# Designing a nanobody against the regulator of nucleoside diphosphate kinase

The target, regulator of nucleoside diphosphate kinase from Rubripirellula obstinata (possibly a single domain): MLPDIITMNSTIELIDLDRDESETLTLVYPDEASSAEGKLSILSPLGSELLGRRVGESVTLHLLQRETRKRVQKVAFQPERVGAFNL

The starting binder, a 121-residue nanobody: QVQLVESGGRLVQTGGSLRLSCAASGDTFSLNAMGWFRQAPGKEREFVAAILWSNGRTYYADSVAGRFTISRDNAKNTVALQMNSLKPEDTAIYYCAAANVLDSISLKWYWGQGTQVTVSS

The site centers on the target's I42–S44 loop and the helical P45 and L46, flanked by strand residues L40 and L63. The nanobody's CDR loops gather around this largely nonpolar surface, especially L43, while its framework residues F37 and F47 cover the target's Y29–D31 patch.

All structures and changes in binding described here are predictions, not measurements. Numbering runs sequentially along each chain, without an antibody scheme. Each candidate is compared with its parent, the best design so far.

## CDR3 along the target's L43–L46 stretch

The first candidate carries S104T. The binder's S104 makes only a backbone-to-backbone hydrogen bond with the target's L46. Predicted binding is essentially unchanged, and the parent stays. Threonine keeps the bond and reaches the target's L61 and L63, but its hydroxyl may offset the benefit of touching these leucines.

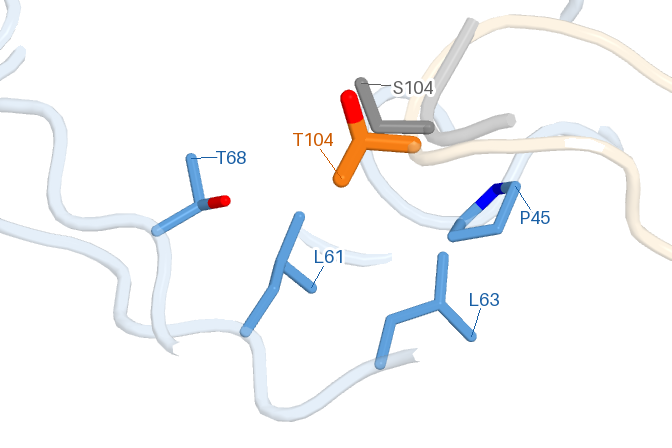
S104T near the target's P45, L61, L63 and T68, with the old side chain gray, the new one orange and target residues blue. Each close-up shows one of several predicted models, with close polar atoms joined by dashes; some don't hold up in repeat predictions, and the text doesn't count them.

L107F enlarges a binder leucine that rests against the target's L43 and S44. The mutation is expected to hurt and is dropped. Phenylalanine cannot be placed with confidence, so a poor fit for the ring is only a guess.

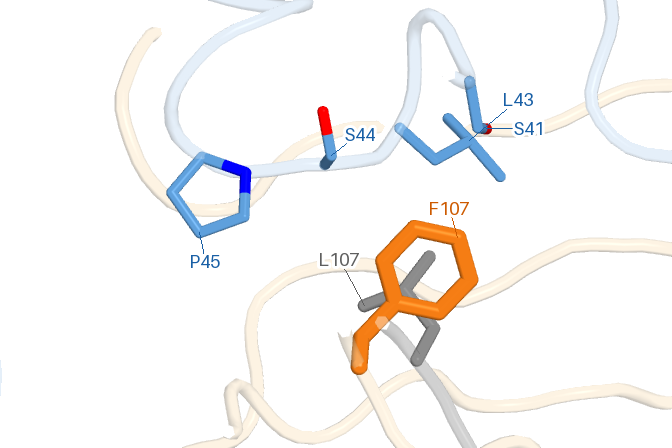
L107F beside the target's S41, L43, S44 and P45.

S104V replaces the serine whose backbone bonds to the target's L46. It is predicted to improve binding and becomes the parent. Valine preserves the bond and lies against the target's L63. It has roughly threonine's shape without the hydroxyl, suggesting that this spot prefers a nonpolar side chain.

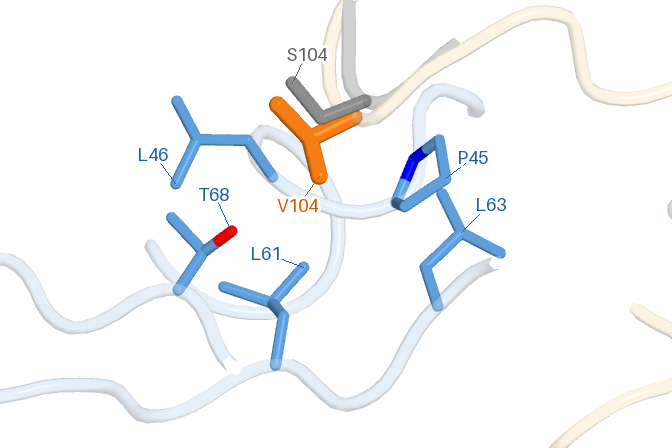
S104V with the target's P45, L46, L61, L63 and T68.

L107S puts a small polar residue where leucine meets the target's L43 and S44. This is expected to hurt, so leucine stays. The modelled pose is uncertain, though losing nonpolar cover over L43 is a plausible cause.

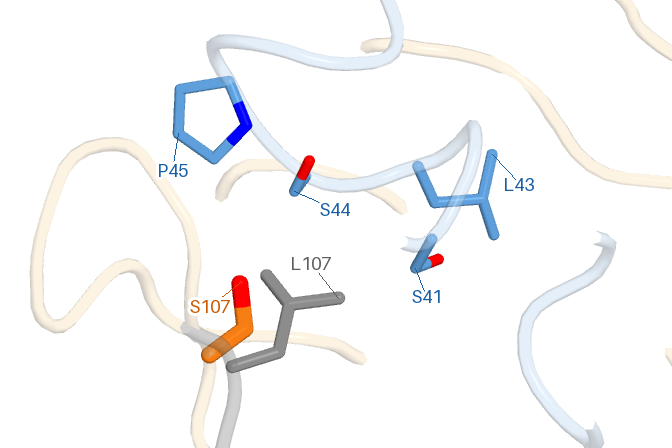
L107S beside the target's S41, L43, S44 and P45.

I105Y changes a binder isoleucine that contacts the target's L40 and L46. The mutation is predicted to improve binding greatly and is carried forward. Tyrosine retains those contacts, extends to the target's strand residues L25 and E23, and hydrogen-bonds to E23 and K70. Its ring probably suits the leucines while its hydroxyl serves the charged residues beyond them.

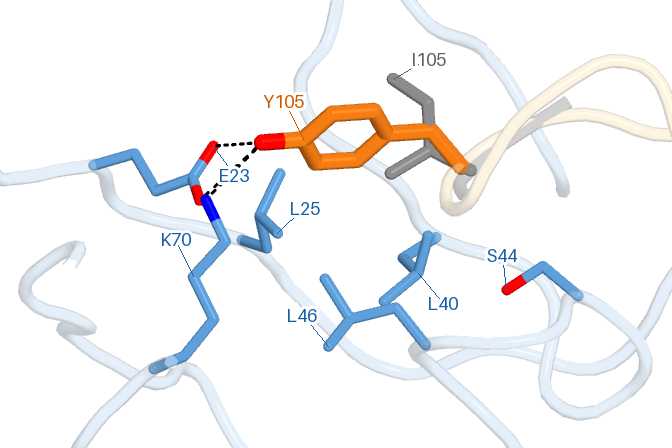
I105Y among the target's E23, L25, L40, S44, L46 and K70.

## CDR1 at the target's L43 and P45

N32H alters a binder asparagine that hydrogen-bonds to the backbone of the target's L43. It is expected to help, and joins V104 and Y105 in the parent. Histidine keeps the bond and adds contact with the target's P45, where its flat ring likely provides packing that asparagine lacks.

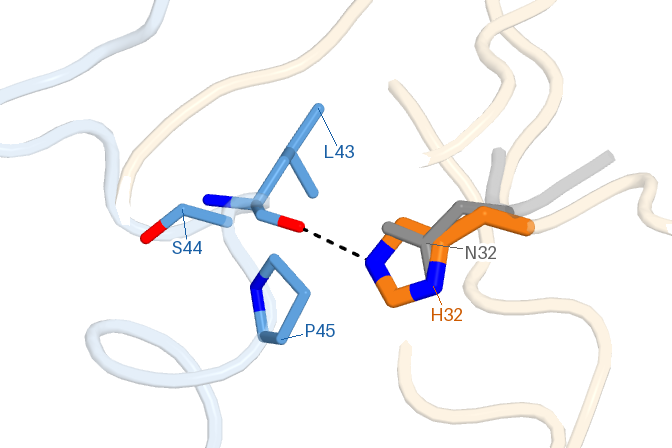
N32H next to the target's L43, S44 and P45.

## CDR3 against the target's leucines and loop

V104S reverts the valine that touches the target's L63 and bonds to L46 through its backbone. The reversion is predicted to impair binding and is set aside. The bond survives but the L63 contact goes, which supports a role for the side chain.

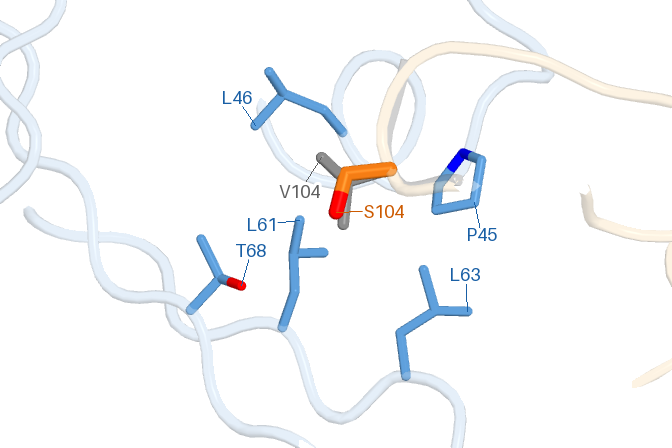
V104S with the target's P45, L46, L61, L63 and T68.

V101M lengthens a binder residue lying against the target's P45 and L63. The change is expected to hurt, and valine remains. Methionine touches the same residues, so the contacts do not explain the loss; its flexibility may be a cost.

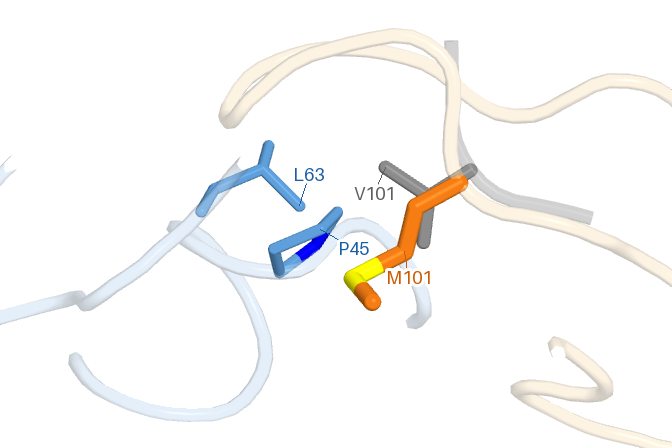
V101M near the target's P45 and L63.

Y105G removes the side chain that spans the target's L40, L46 and L25 and bonds to E23 and K70. Glycine is predicted to impair binding and is not kept. It only grazes the target's L40 and S44, presumably leaving the leucine patch uncovered and the charged pair without a partner.

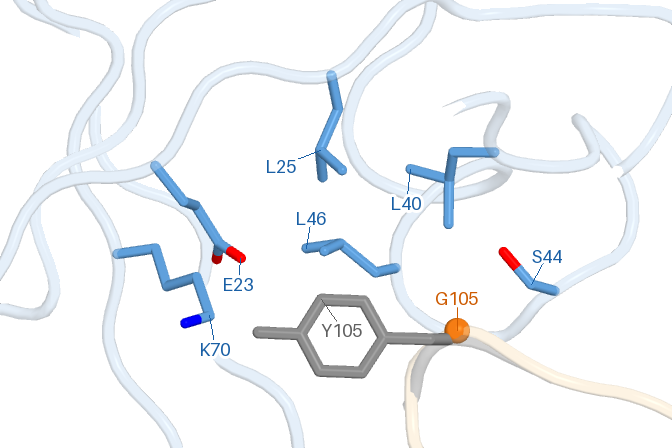
Y105G among the target's E23, L25, L40, S44, L46 and K70.

V104G strips away the side chain that meets the target's L63. This is expected to hurt, leaving the parent unchanged. As with serine, only the backbone bond to the target's L46 remains, so lost packing is the likely reason.

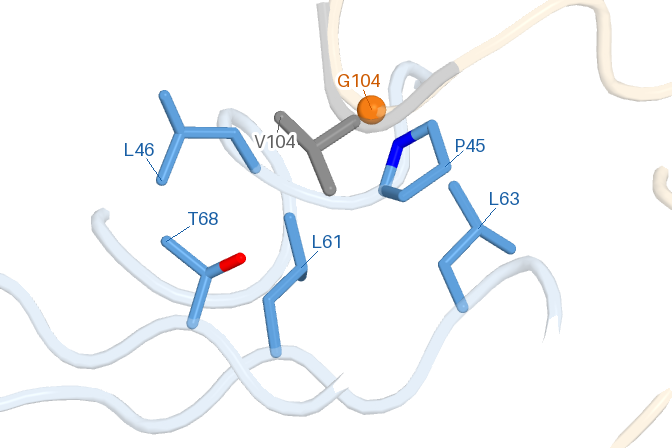
V104G with the target's P45, L46, L61, L63 and T68.

Y105I restores the starting residue in place of the tyrosine that reaches the target's E23, L25 and K70. It is predicted to impair binding severely and is discarded. Isoleucine touches only L40 and L46 and cannot form tyrosine's hydrogen bonds. The contacts leave unexplained why the penalty is larger than glycine's.

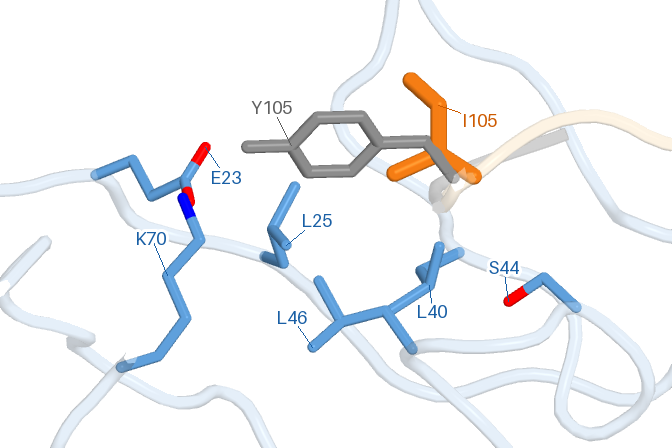
Y105I among the target's E23, L25, L40, S44, L46 and K70.

V104H sets a polar ring where valine contacts the target's L63. The mutation is expected to hurt, so valine is retained. Histidine keeps the backbone bond and touches the target's L61, L63 and T68, but polar nitrogens among leucines may cost more than the wider contact returns.

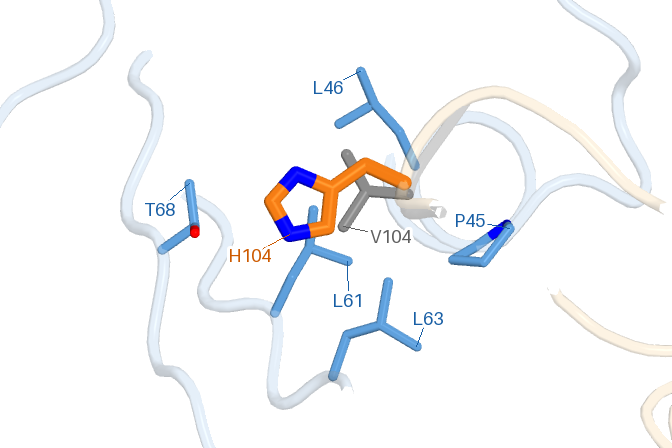
V104H with the target's P45, L46, L61, L63 and T68.

L107Q exchanges the leucine on the target's L43 and S44 for an amide of similar size. It is predicted to impair binding sharply and is dropped. Glutamine still touches S44 and hydrogen-bonds to its backbone and to the target's S41, but it leaves L43. Elsewhere, the binder's F47 no longer packs against the target's D31. The new bonds apparently cannot make up for the lost packing.

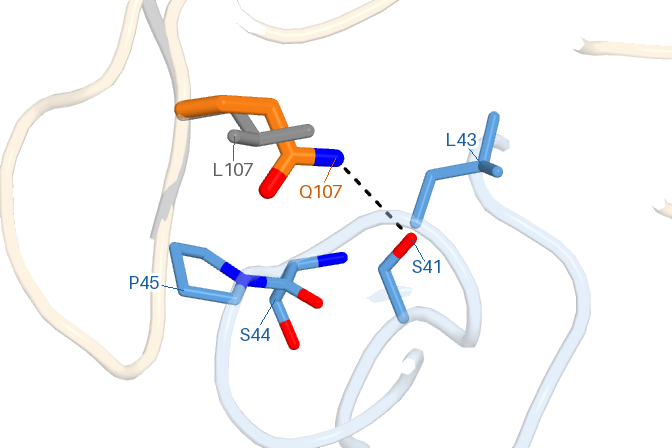
L107Q beside the target's S41, L43, S44 and P45.

V104F places a large nonpolar ring at the valine's contact with the target's L63. Predicted binding stays about level, and the parent stands. Phenylalanine keeps the backbone bond and spreads over the target's L61, H62, L63, R66, E67 and T68. The position seems to have room for bulk, but the added surface is largely polar and may offer little.

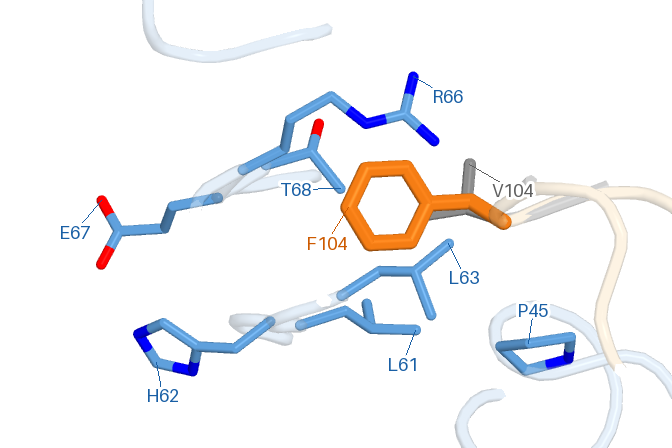
V104F with the target's P45, L61, H62, L63, R66, E67 and T68.

## CDR3 near the target's L64

L102K introduces a positive charge at a binder leucine that just brushes the target's L64. It is expected to make little difference and is not adopted. Lysine is equally remote from the target, probably facing mostly solvent.

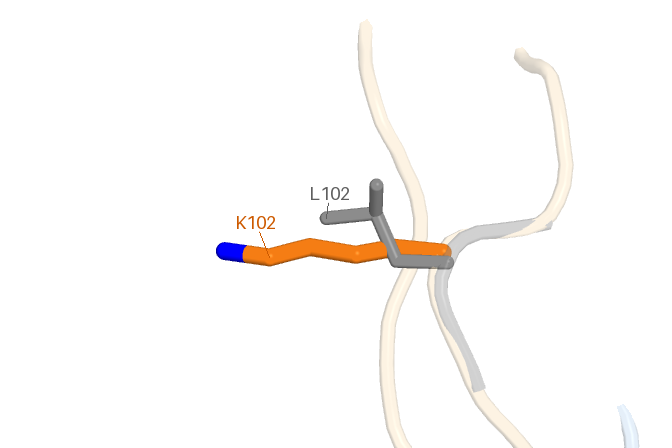
L102K, with no target residue close enough to be drawn.

L102M gives the same leucine, in glancing contact with L64, a flexible nonpolar replacement. Predicted binding again holds steady, and leucine stays. Methionine also only skims L64, suggesting that this side chain contributes little whether charged or nonpolar.

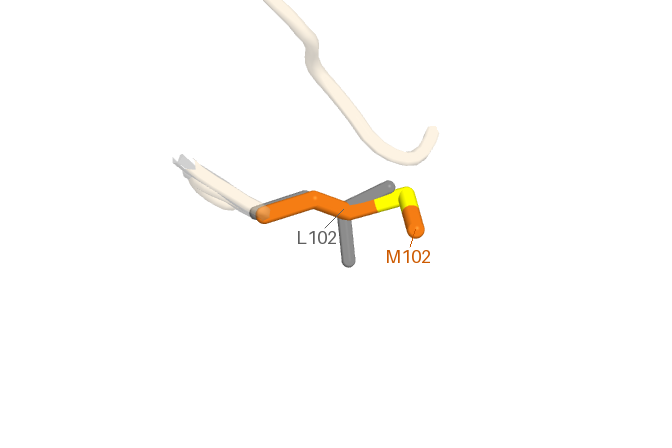
L102M, with no target residue close enough to be drawn.

## Polar contacts of CDR1 and CDR3

H32L replaces the histidine that bonds to the target's L43 backbone and rests on P45. Leucine is expected to hurt and is not carried forward. It keeps the P45 contact but loses the bond. Since asparagine offers the bond alone and leucine the packing alone, histidine's advantage probably lies in doing both.

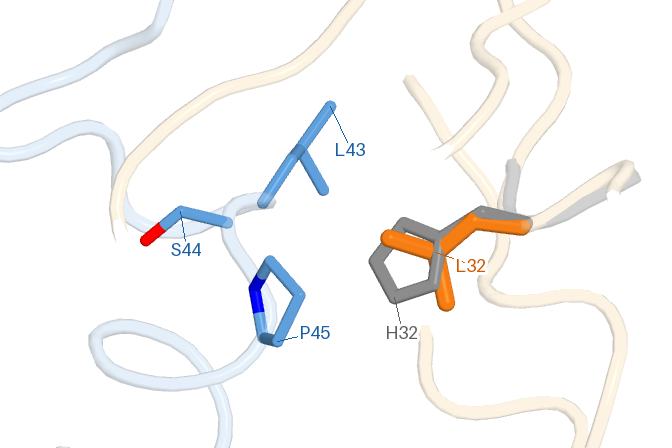
H32L next to the target's L43, S44 and P45.

Y105F removes only the hydroxyl from the tyrosine bonded to the target's E23 and K70. The mutation is predicted to impair binding, so tyrosine stays. Phenylalanine still contacts E23, L25, L40 and L46 but forms neither hydrogen bond, which points to the hydroxyl as part of tyrosine's benefit.

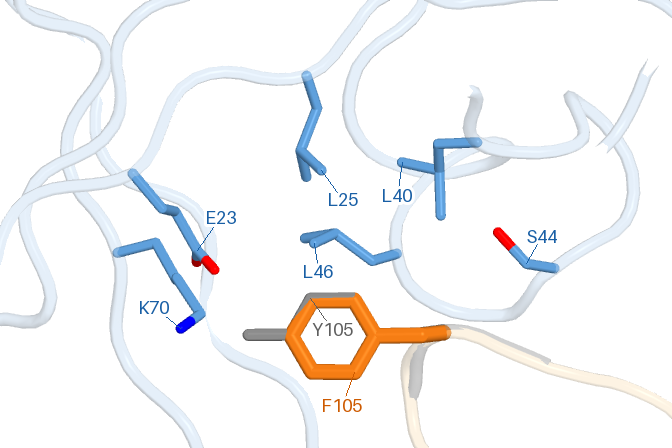
Y105F among the target's E23, L25, L40, S44, L46 and K70.

## The assembled interface

The best design carries N32H, S104V and I105Y. It is predicted to bind far better than the start, and its interface is modelled with confidence.

Its sequence: QVQLVESGGRLVQTGGSLRLSCAASGDTFSLHAMGWFRQAPGKEREFVAAILWSNGRTYYADSVAGRFTISRDNAKNTVALQMNSLKPEDTAIYYCAAANVLDVYSLKWYWGQGTQVTVSS

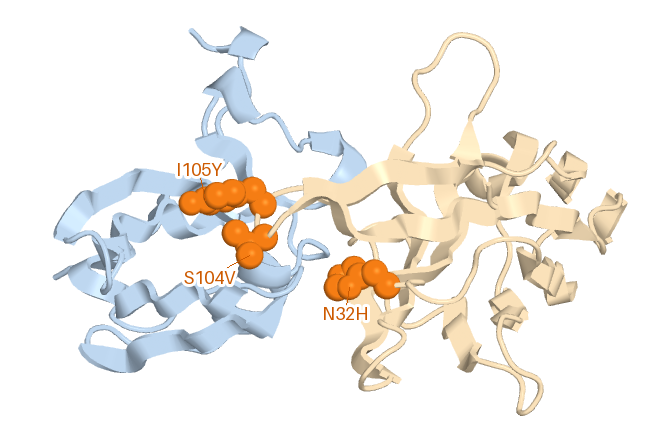
The final complex, target pale blue and binder pale orange, with side chains that differ from the start as orange spheres.

## What this target wants

The predictions favor nonpolar cover over the target's L43, provided by the binder's A50, Y59, L107 and W109. Leucine is preferred at 107 over phenylalanine, serine and especially glutamine. The binder's F37 and F47 cover the Y29–D31 patch, and in the final model its R57 and Y60 hydrogen-bond to the target's S48 and Y29. Of these positions, only 107 is tested by mutation.

The largest predicted gain comes from tyrosine at binder position 105, with its ring on the target's leucines and its hydroxyl at E23 and K70. Position 32 favors histidine, which both bonds to the L43 backbone and packs against P45. Position 104 favors a nonpolar side chain on L63, with valine sufficient and phenylalanine comparable. Valine is preferred to methionine at 101, while 102 tolerates both replacements tried.

The predictions argue against polar or absent side chains at 104, giving up the hydrogen bonds at 32 and 105, and trading packing on L43 for new polar contacts. Touching more of this target appears to help only when the chemistry matches.